Q: The target is a class I SAM-dependent methyltransferase from Lachnospiraceae.

Target sequence: MGELHHIAFEEEAGDIKDKVESYWTKRADSFFELRHDEIESEKSAKWLAEIKELLPKKEKLNILDLGCGTGYFEVLLGREGHTVTGIDLTEEMITKANEMIRIYGLDEGLVKAVVGDAENTALADESFDVVITRNLTWTLPHPIDAYKDWFRVLKCGGVLINFDAEYAKGAHNLTSPENIAHKNVSKELADECHDIYHMLTISTLDRPEWDVHVLEEIGYKDILIDKTFGERIFVEKDEFYIPDKMFSIRAVK

Starting minibinder: MEEIREKLEEYLKDEENHGEALEYALEQLLEYSNDLKKLEEVFDVILEVLEQFEEENPQYREWAMFQEGIVIAFVMALLGGGSFSPLSAFYQ

Backbone model:
């Protein structure tokens, strides 16, 4: 693969990289506040109702939340009496997730967040009843490896629940050779766009149909797709509204 | 830069054009990707417009934050920064 950077970028890009880091820090605080507001809203009851339709019929589940962010599912599912372990890549998010858990008075021995890699959790085989994730897989560079690791950590009969959308669909359109040619870009820039597109691994794929094929090949069974999930949960144009057509996937080990 | 700001603001006026706003933003970042100073200027303008839109339109807050995140991740990719994985940390 070609590299996506210029030598000059490395030396001069320091100011942009500093801006990006500052922005991430600012948005982490804002996102914590948004998720806290959402937990207090009627939207969280709608989320919980939808999730409960997908959960196994067991009163106390051991749940792994991948890409847990600031702890939304930890609170929703922890308050239902489940054991919940959240995983996120960054210490900043894990600190905020555990703060959220503490705010809602949940037992930190049963509901917790830890730093980890969703593509290789290093968690024990067959230790979870449920693996749940939201808005994660579209970002993963190795989504097949992720799905294999999640299969490994699930108990036999355990369930994967994945909520996602094609959030990078616009970037896919930009990097297609036909669209780049129409946008008056050079061949070299079109090749760079292709390389950026390749780094958005999953964005080239027809989802969730691609996911189903991968999940079947890994060994998941009883795979259910709901392409209308987003239309049910994102009805009101409130502050939590996402217009993208979110789907859910439920798959059994 | 003023042309980019005006066009982006125009797209944001009508909800039906919000999808095109992201495409336009990414197109502008791509257009100027071989000139770091201009790339930074385009980046600043896009985020300023999106942040102002977010502040003025609470009913689109999460959507705007998603777009800002995608814009940032796209710039990181242009600079050789890797993947979109950091985005997941903000949007759970």
């Amino acid at each position: 693969m070609g590299e996506l950077h210029h030598i000059a970028f490395e030396e001069e890009a320091g100011d942009i990289k500093d801006k990006v880091e500052s922005y991430w820090t600012k948005r982490a605080d804002s996102f914590f506040e948004l998720r806290h507001d959402e937990i207090e809203s009627e939207k969280s009851a709608k989320w919980l109702a939808e999730i409960k339709e997908l959960l196994p019929k067991k009163e106390k589940l051991n749940i792994l939340d991948l890409g847990c962010g600031t702890g939304y599912f930890e609170v929703l599912l922890g308050r239902e009496g489940h054991t919940v372990t959240g995983i996120d890549l960054t210490e900043e998010m894990i600190t905020k997730a555990n703060e959220m858990i503490r705010i809602y008075g949940l037992d930190e021995g049963l509901v917790k967040a830890v730093v980890g890699d969703a593509e290789n959790t290093a968690l024990a085989d067959e230790s979870f009843d449920v693996v749940i994730t939201r808005n994660l897989t579209w970002t993963l560079p190795h989504p097949i490896d992720a799905y294999k690791d999640w299969f490994r950590v699930l108990k036999c009969g355990g369930v994967l629940i994945n909520f996602d959308a094609e959030y990078a669909k616009g970037a896919h359109n930009l990097t297609s050779p036909e669209n780049i040619a129409h946008k008056n870009v050079s061949k070299e820039l079109a090749d760079e766009c292709h390389d950026i597109y390749h780094m958005l691994t999953i964005s080239t794929l027809d989802r969730p149909e691609w996911d189903v094929h991968v999940l079947e090949e890994i060994g998941y069974k009883d795979i259910l797709i709901d392409k209308t999930f987003g239309e049910r949960i994102f009805v009101e144009k409130d502050e939590f509204y996402i217009p993208d057509k979110m789907f859910s996937i439920r798959a059994v080990k | 830069m003023e042309e980019i700001r005006e066009k982006l603001e125009e797209y944001l006026k009508d909800e039906e054009n919000h999808g095109e706003a992201l495409e336009y933003a990414l197109e502008q970042l791509l257009e100027y990707s071989n000139d770091l100073k201009k790339l930074e200027e385009v980046f600043d303008v896009i985020l300023e417009v999106l942040e102002q839109f977010e502040e003025e339109n609470p009913q689109y807050r999460e959507w705007a934050m998603f777009q800002e995140g995608i814009v940032i991740a796209f710039v990181m990719a242009l600079l050789g920064g890797g993947s979109f994985s950091p985005l997941s940390a903000f949007y759970q």

A: Every structure and binding outcome here is predicted by computation, not measured.

Q: Does binding rise after changing the binder's leucine 36 to serine and leucine 47 to tyrosine?

A: No, predicted binding stays flat, so the starting design remains the incumbent, the best so far. Leu36 rests against the target's Phe9, Glu12 and Ala13, whereas the small serine only grazes that helix. Tyr47 meets target Tyr23 just as the leucine does.

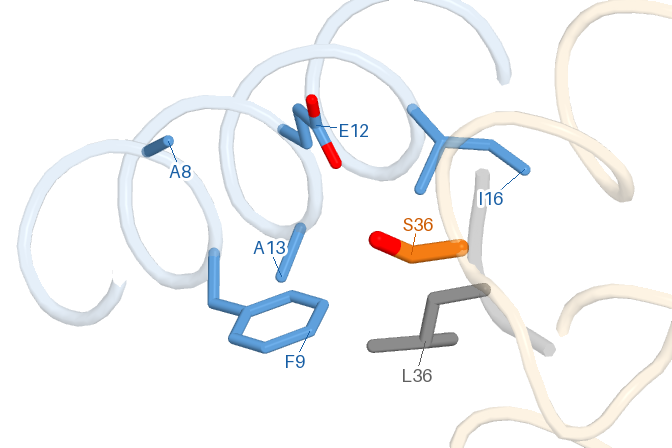
Leucine 36 to serine near target Phe9, Glu12 and Ala13, with the old side chain gray, the new one orange and target residues blue. These views use one predicted model apiece and draw its polar contacts as dashes; the text goes by what most predictions agree on, which may be fewer bonds.

Q: Does changing leucine 30 to tyrosine and tyrosine 91 to leucine disrupt association?

A: No, modelled association is unaffected, and the incumbent stays. Leu30 hardly reaches the target, while Tyr30 lies against its Ile180, His182 and Cys193. Position 91 trades contact with target Phe31 and a backbone hydrogen bond to Asn135 for contact with Trp138. The gains and losses may cancel.

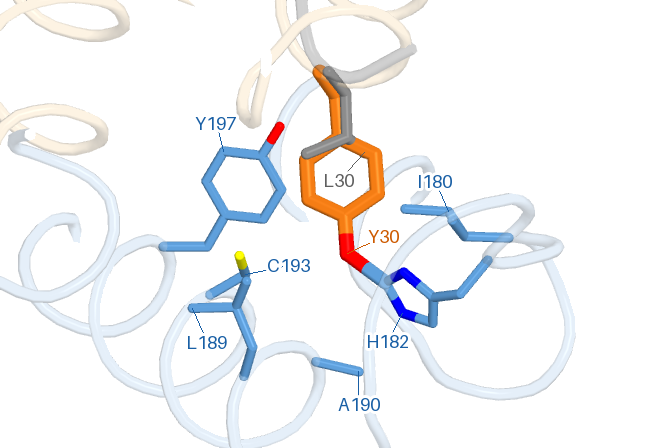
Leucine 30 to tyrosine, with target Ile180, His182 and Cys193.

Q: With leucine 26 to arginine and leucine 87 to valine, how does the variant compare with the incumbent?

A: It is predicted to bind comparably and is not kept. Arg26 retains the leucine's contact with target Leu174 but loses Ala171. Val87 stays against target Thr139 and adds Trp138, so a smaller hydrophobic residue seems to fit there.

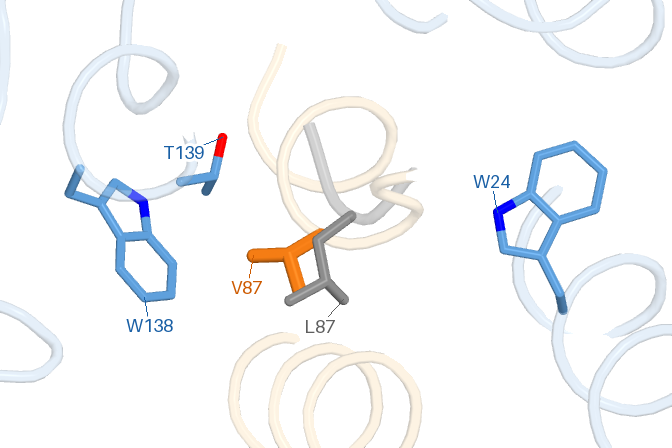
Leucine 87 to valine, with target Trp24, Trp138 and Thr139.

Q: Does changing glutamate 15 to threonine and phenylalanine 66 to tyrosine hurt or help?

A: Neither, by prediction, so the incumbent stands. Thr15 gives up the salt bridge to target Lys237. Tyr66, with its added hydroxyl, hydrogen-bonds to target Asn135 and exchanges contact with Ile242 for Trp138. Binder Tyr91 meanwhile loses its backbone hydrogen bond to Asn135, so the new bond may bring no net gain.

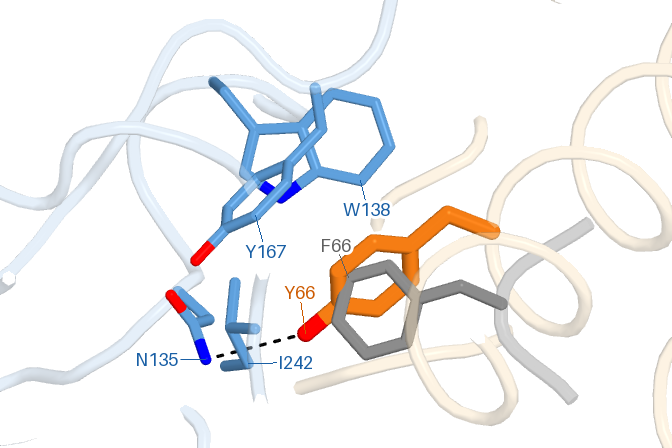
Phenylalanine 66 to tyrosine, with target Asn135, Trp138, Tyr167 and Ile242.

Q: Does binding rise with glycine 69 to proline and tyrosine 91 to histidine?

A: No, computed binding stays level, and neither is adopted. Gly69 only brushes target Trp24, and Pro69 has no lasting contact. His91 meets target Trp138 in place of Phe31 and Asn135. Proline usually strains a helix, and the contacts do not explain its tolerance here.

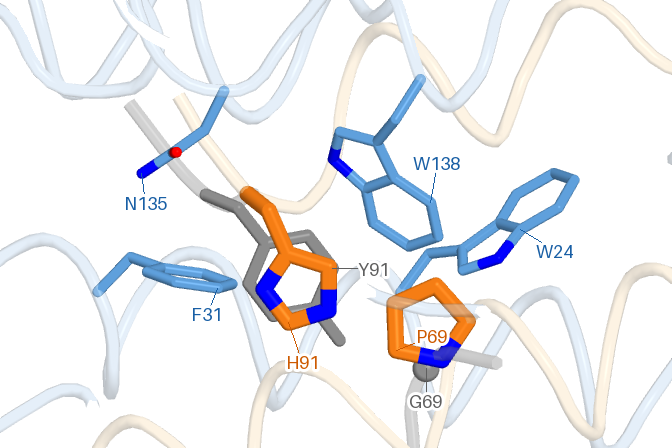
Tyrosine 91 to histidine and glycine 69 to proline, with target Trp24, Phe31, Asn135 and Trp138.

Q: Is association disrupted by phenylalanine 66 to methionine and glutamine 92 to serine?

A: No, predicted association is promoted, and this variant becomes the incumbent. Flexible Met66 keeps the ring's contacts with target Tyr167 and Ile242 while leaving Asn135. At the binder's end, Ser92 preserves hydrogen bonds to target Gly67 and Arg134, adds one to the Arg134 backbone, and bonds to Arg35 through its own backbone. The shorter residue may seat the terminus better, but the credit cannot be divided between the replacements.

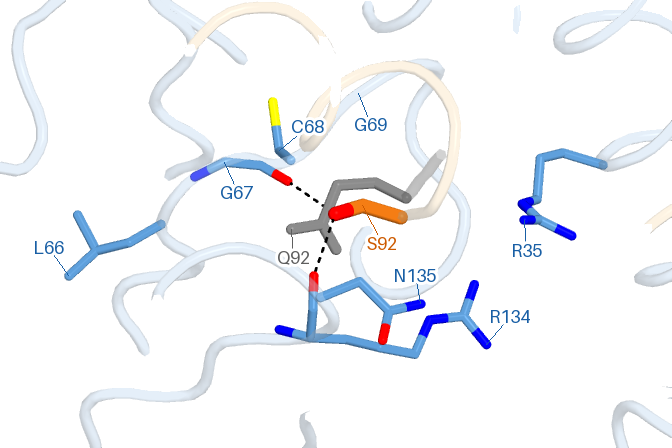
Glutamine 92 to serine, with target Arg35, Gly67, Cys68 and Arg134.

Q: Following glutamate 68 to arginine and isoleucine 72 to asparagine, how does binding compare?

A: It is predicted to be worse than the incumbent's, so both are dropped. Arg68 lies against target Tyr23 but forfeits the glutamate's salt bridge to Arg27. Asn72 also leaves target Arg27, touching Val20 and Tyr23. Reversing a paired charge and putting an amide against nonpolar surface could both be costly.

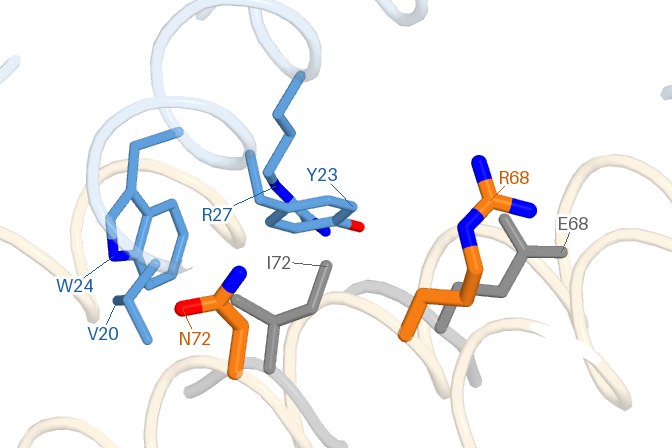
Isoleucine 72 to asparagine and glutamate 68 to arginine, with target Val20, Tyr23 and Arg27.

Q: Do leucine 39 to valine and leucine 78 to histidine help or hurt?

A: They hurt modelled binding and are discarded. The shorter Val39 no longer reaches target Ile16, and His78 moves from target Ile196 to Leu189 and Cys193. Each replacement breaks a hydrophobic pairing, so either could be responsible.

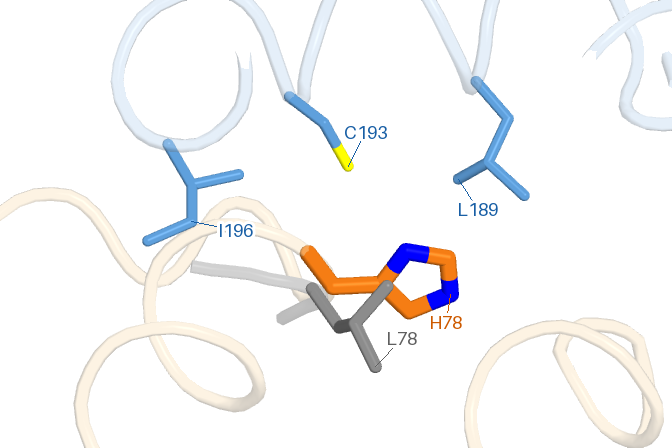
Leucine 78 to histidine, with target Leu189, Cys193 and Ile196.

Q: Does binding increase after glutamate 23 to aspartate and phenylalanine 90 to methionine?

A: No, it is expected to stay flat, and the incumbent holds. Asp23 hydrogen-bonds to the backbone of target Ala171 instead of engaging Gly170 and Asn173. Met90 loses target Met93 but keeps Trp24, Arg27 and Phe31, suggesting that a flexible hydrophobic chain can stand in for the ring.

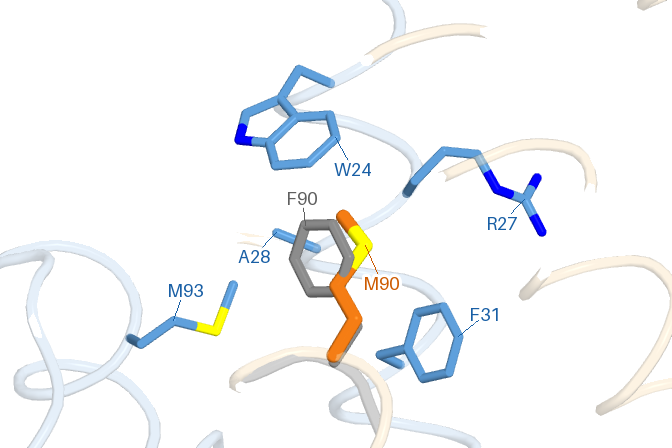
Phenylalanine 90 to methionine, with target Trp24, Arg27, Phe31 and Met93.

Q: Do glutamate 23 to glutamine and serine 92 to asparagine disrupt association?

A: No, predicted association is about the same, and neither is retained. Gln23 loses the hydrogen bond to target Asn173. Asn92 lacks the serine's bond to target Arg35 but still bonds to Gly67 and Arg134, which may be enough to anchor the terminus.

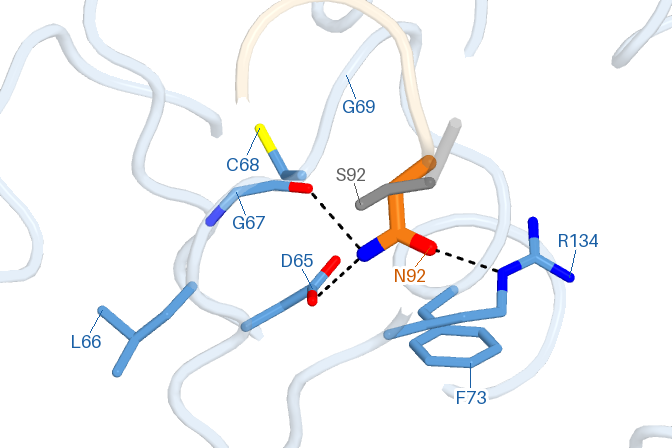
Serine 92 to asparagine, with target Gly67, Cys68 and Arg134.

Q: How does a variant with leucine 36 to phenylalanine and valine 75 to glutamate compare with the incumbent?

A: It binds worse in the prediction and is set aside. Phe36 keeps the leucine's partners and adds target Ile16, though binder Leu39 loses that same residue. Glu75 gives up the valine's contact with target Val20. A charge beside this hydrophobic patch is a plausible cause, but the bulky ring may also disturb its neighbours.

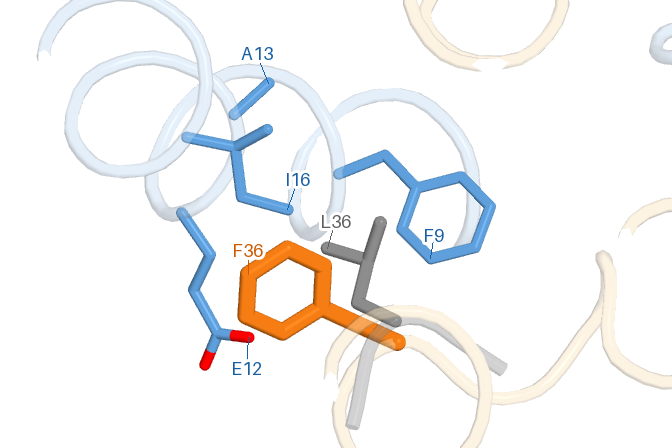
Leucine 36 to phenylalanine, with target Phe9, Glu12, Ala13 and Ile16.

Q: Is binding helped or hurt by methionine 66 to glutamine and phenylalanine 84 to proline?

A: Predicted binding is hurt, so the incumbent stays. Gln66 only skims target Tyr167 and Ile242, and Pro84 loses the ring's contacts with target Asp195 and Met199. Glutamine resembles methionine in length, so its polarity may be the difficulty, although the loss at 84 could matter as much.

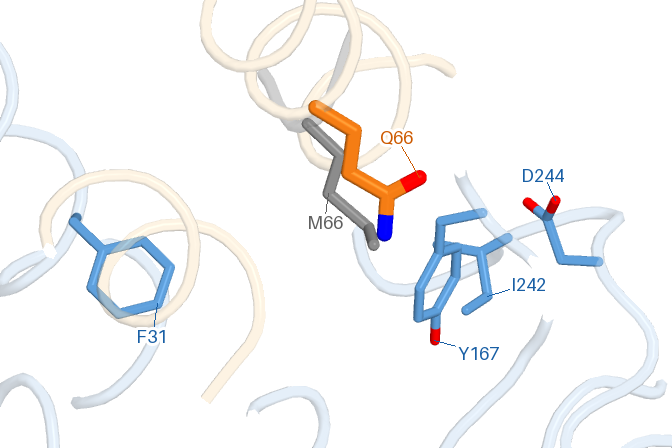
Methionine 66 to glutamine, with target Tyr167, Ile242 and Asp244.

Q: Does binding rise after arginine 61 to threonine and serine 85 to glycine?

A: No, computed binding holds steady, and the variant is not kept. Thr61 loses salt bridges to target Asp37 and Glu239, and Gly85 loses a hydrogen bond to the backbone of target Thr139. Contacts shift elsewhere too, but they do not clearly explain why these losses cost so little.

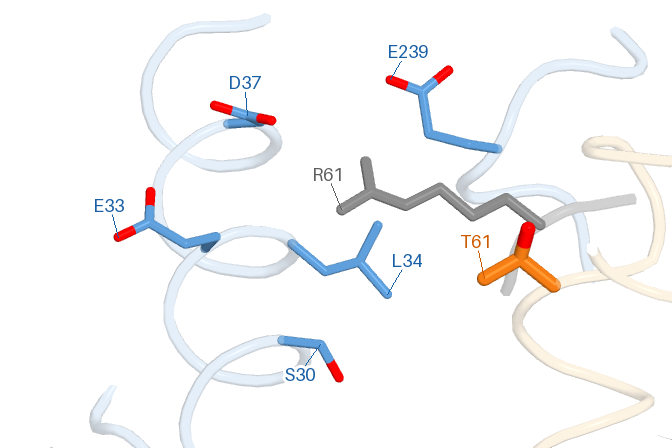
Arginine 61 to threonine, with target Leu34, Asp37 and Glu239.

Q: Does changing phenylalanine 43 to alanine and phenylalanine 84 to leucine disrupt association?

A: Yes, modelled association is disrupted, and both are dropped. Phe43 covers target Lys19, Val20 and Tyr23, where alanine makes no lasting contact. Leu84 still finds partners in target Thr139, Met199 and Leu200, which makes the missing ring at 43 the likelier cause, though it is not tested alone.

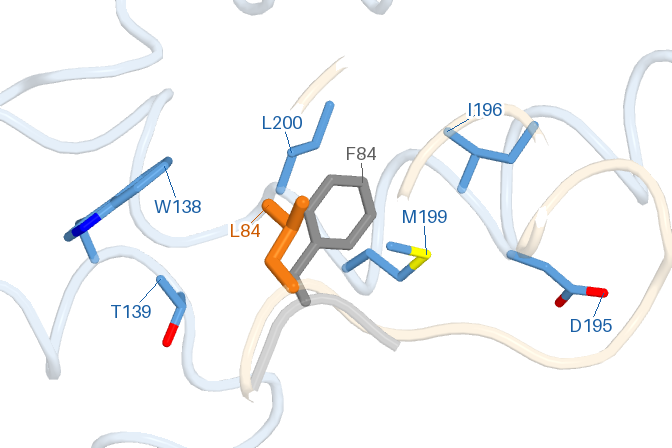
Phenylalanine 84 to leucine, with target Thr139, Met199 and Leu200.

Q: Following glutamine 59 to lysine and glutamate 62 to glutamine, how does the variant compare?

A: It is predicted to bind better and becomes the incumbent. Glu62 forms a salt bridge with target Arg35 but sits near the like-charged Glu38. Neutral Gln62 hydrogen-bonds to Arg35, keeps the surrounding packing and adds a bond to the backbone of target Phe240. Lys59 loosens the contact with target Lys237. Relieved repulsion and the new bond could explain the gain, but neither replacement is isolated.

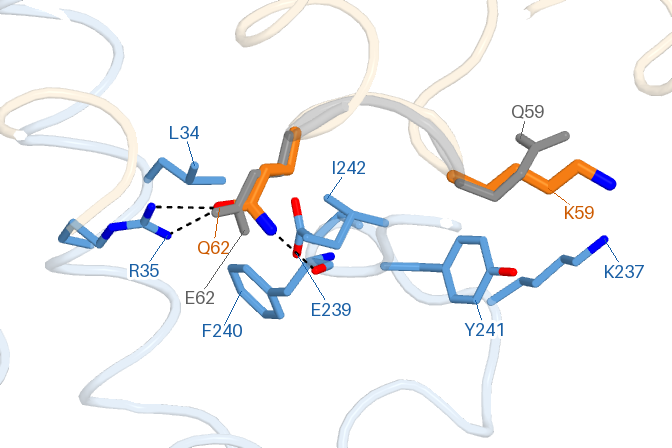
Glutamate 62 to glutamine and glutamine 59 to lysine, with target Arg35, Lys237, Glu239 and Phe240.

Q: Do leucine 78 to isoleucine and proline 86 to phenylalanine hurt or help?

A: They hurt predicted binding, and the incumbent remains. Ile78, branched nearer the backbone, makes only glancing contact with target Ile196. Phe86 meets target Trp24 as the proline does, but binder Leu87 loses its contact with that ring.

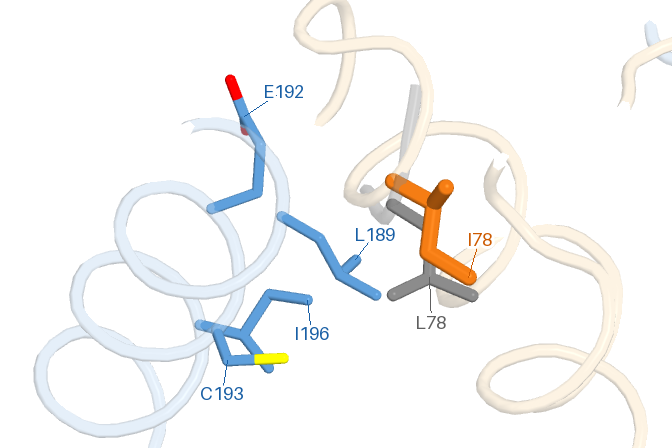
Leucine 78 to isoleucine, with target Leu189, Cys193 and Ile196.

Q: Does binding rise with asparagine 34 to aspartate and proline 86 to phenylalanine?

A: No, it stays flat in the prediction, and neither is adopted. Asp34 keeps a hydrogen bond to target Ser186, swaps the backbone of Asn184 for that of Ser186, and touches Leu189. Phe86 again rests on target Trp24. Its tolerance here points to Ile78 as the previous variant's problem, unless Asp34 is masking a cost.

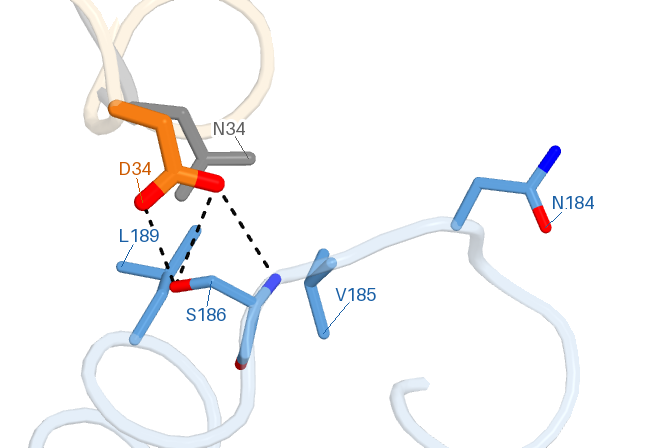
Asparagine 34 to aspartate, with target Asn184, Ser186 and Leu189.

Q: Which design is best overall?

A: The incumbent carrying glutamine 59 to lysine, glutamate 62 to glutamine, phenylalanine 66 to methionine and glutamine 92 to serine. It is predicted to bind far better than the start, with a confidently modelled interface.

Final sequence: MEEIREKLEEYLKDEENHGEALEYALEQLLEYSNDLKKLEEVFDVILEVLEQFEEENPKYRQWAMMQEGIVIAFVMALLGGGSFSPLSAFYS

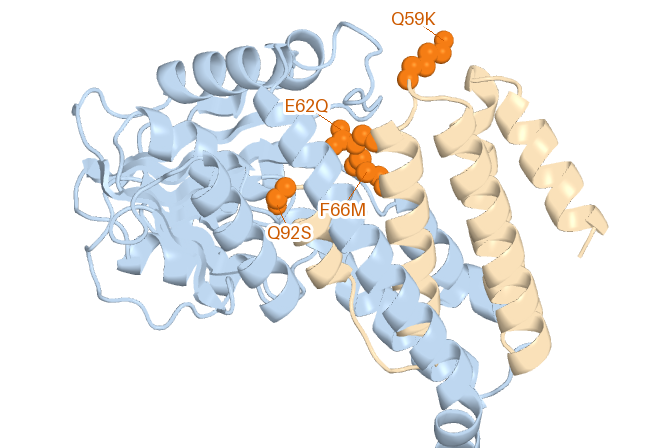
The final complex, with the target pale blue, the binder pale orange and side chains that differ from the start as orange spheres.

Q: What does this target want from a binder?

A: The predictions favor hydrophobic cover for the target's Ile16, Val20 and Tyr23, supplied by binder Leu39, Phe43, Ile72 and Val75, with Glu68 pairing with target Arg27. They also favor leucine at 78 against target Ile196, and methionine at 66 against target Tyr167 and Ile242. Among polar positions, they favor neutral glutamine at 62 beside target Arg35 and Phe240, and a compact hydrogen-bonding residue at 92, serine or asparagine, beside target Gly67 and Arg134.

Because the replacements come in pairs, these preferences are inferences. Binder positions 23, 61, 90 and 91 appear more forgiving. The changes to avoid are those seen in variants with weaker predicted binding: shrinking 39 or 43, reversing the charge at 68, putting strongly polar side chains at 66, 72 or 75, replacing Leu78, and possibly removing the ring at 84.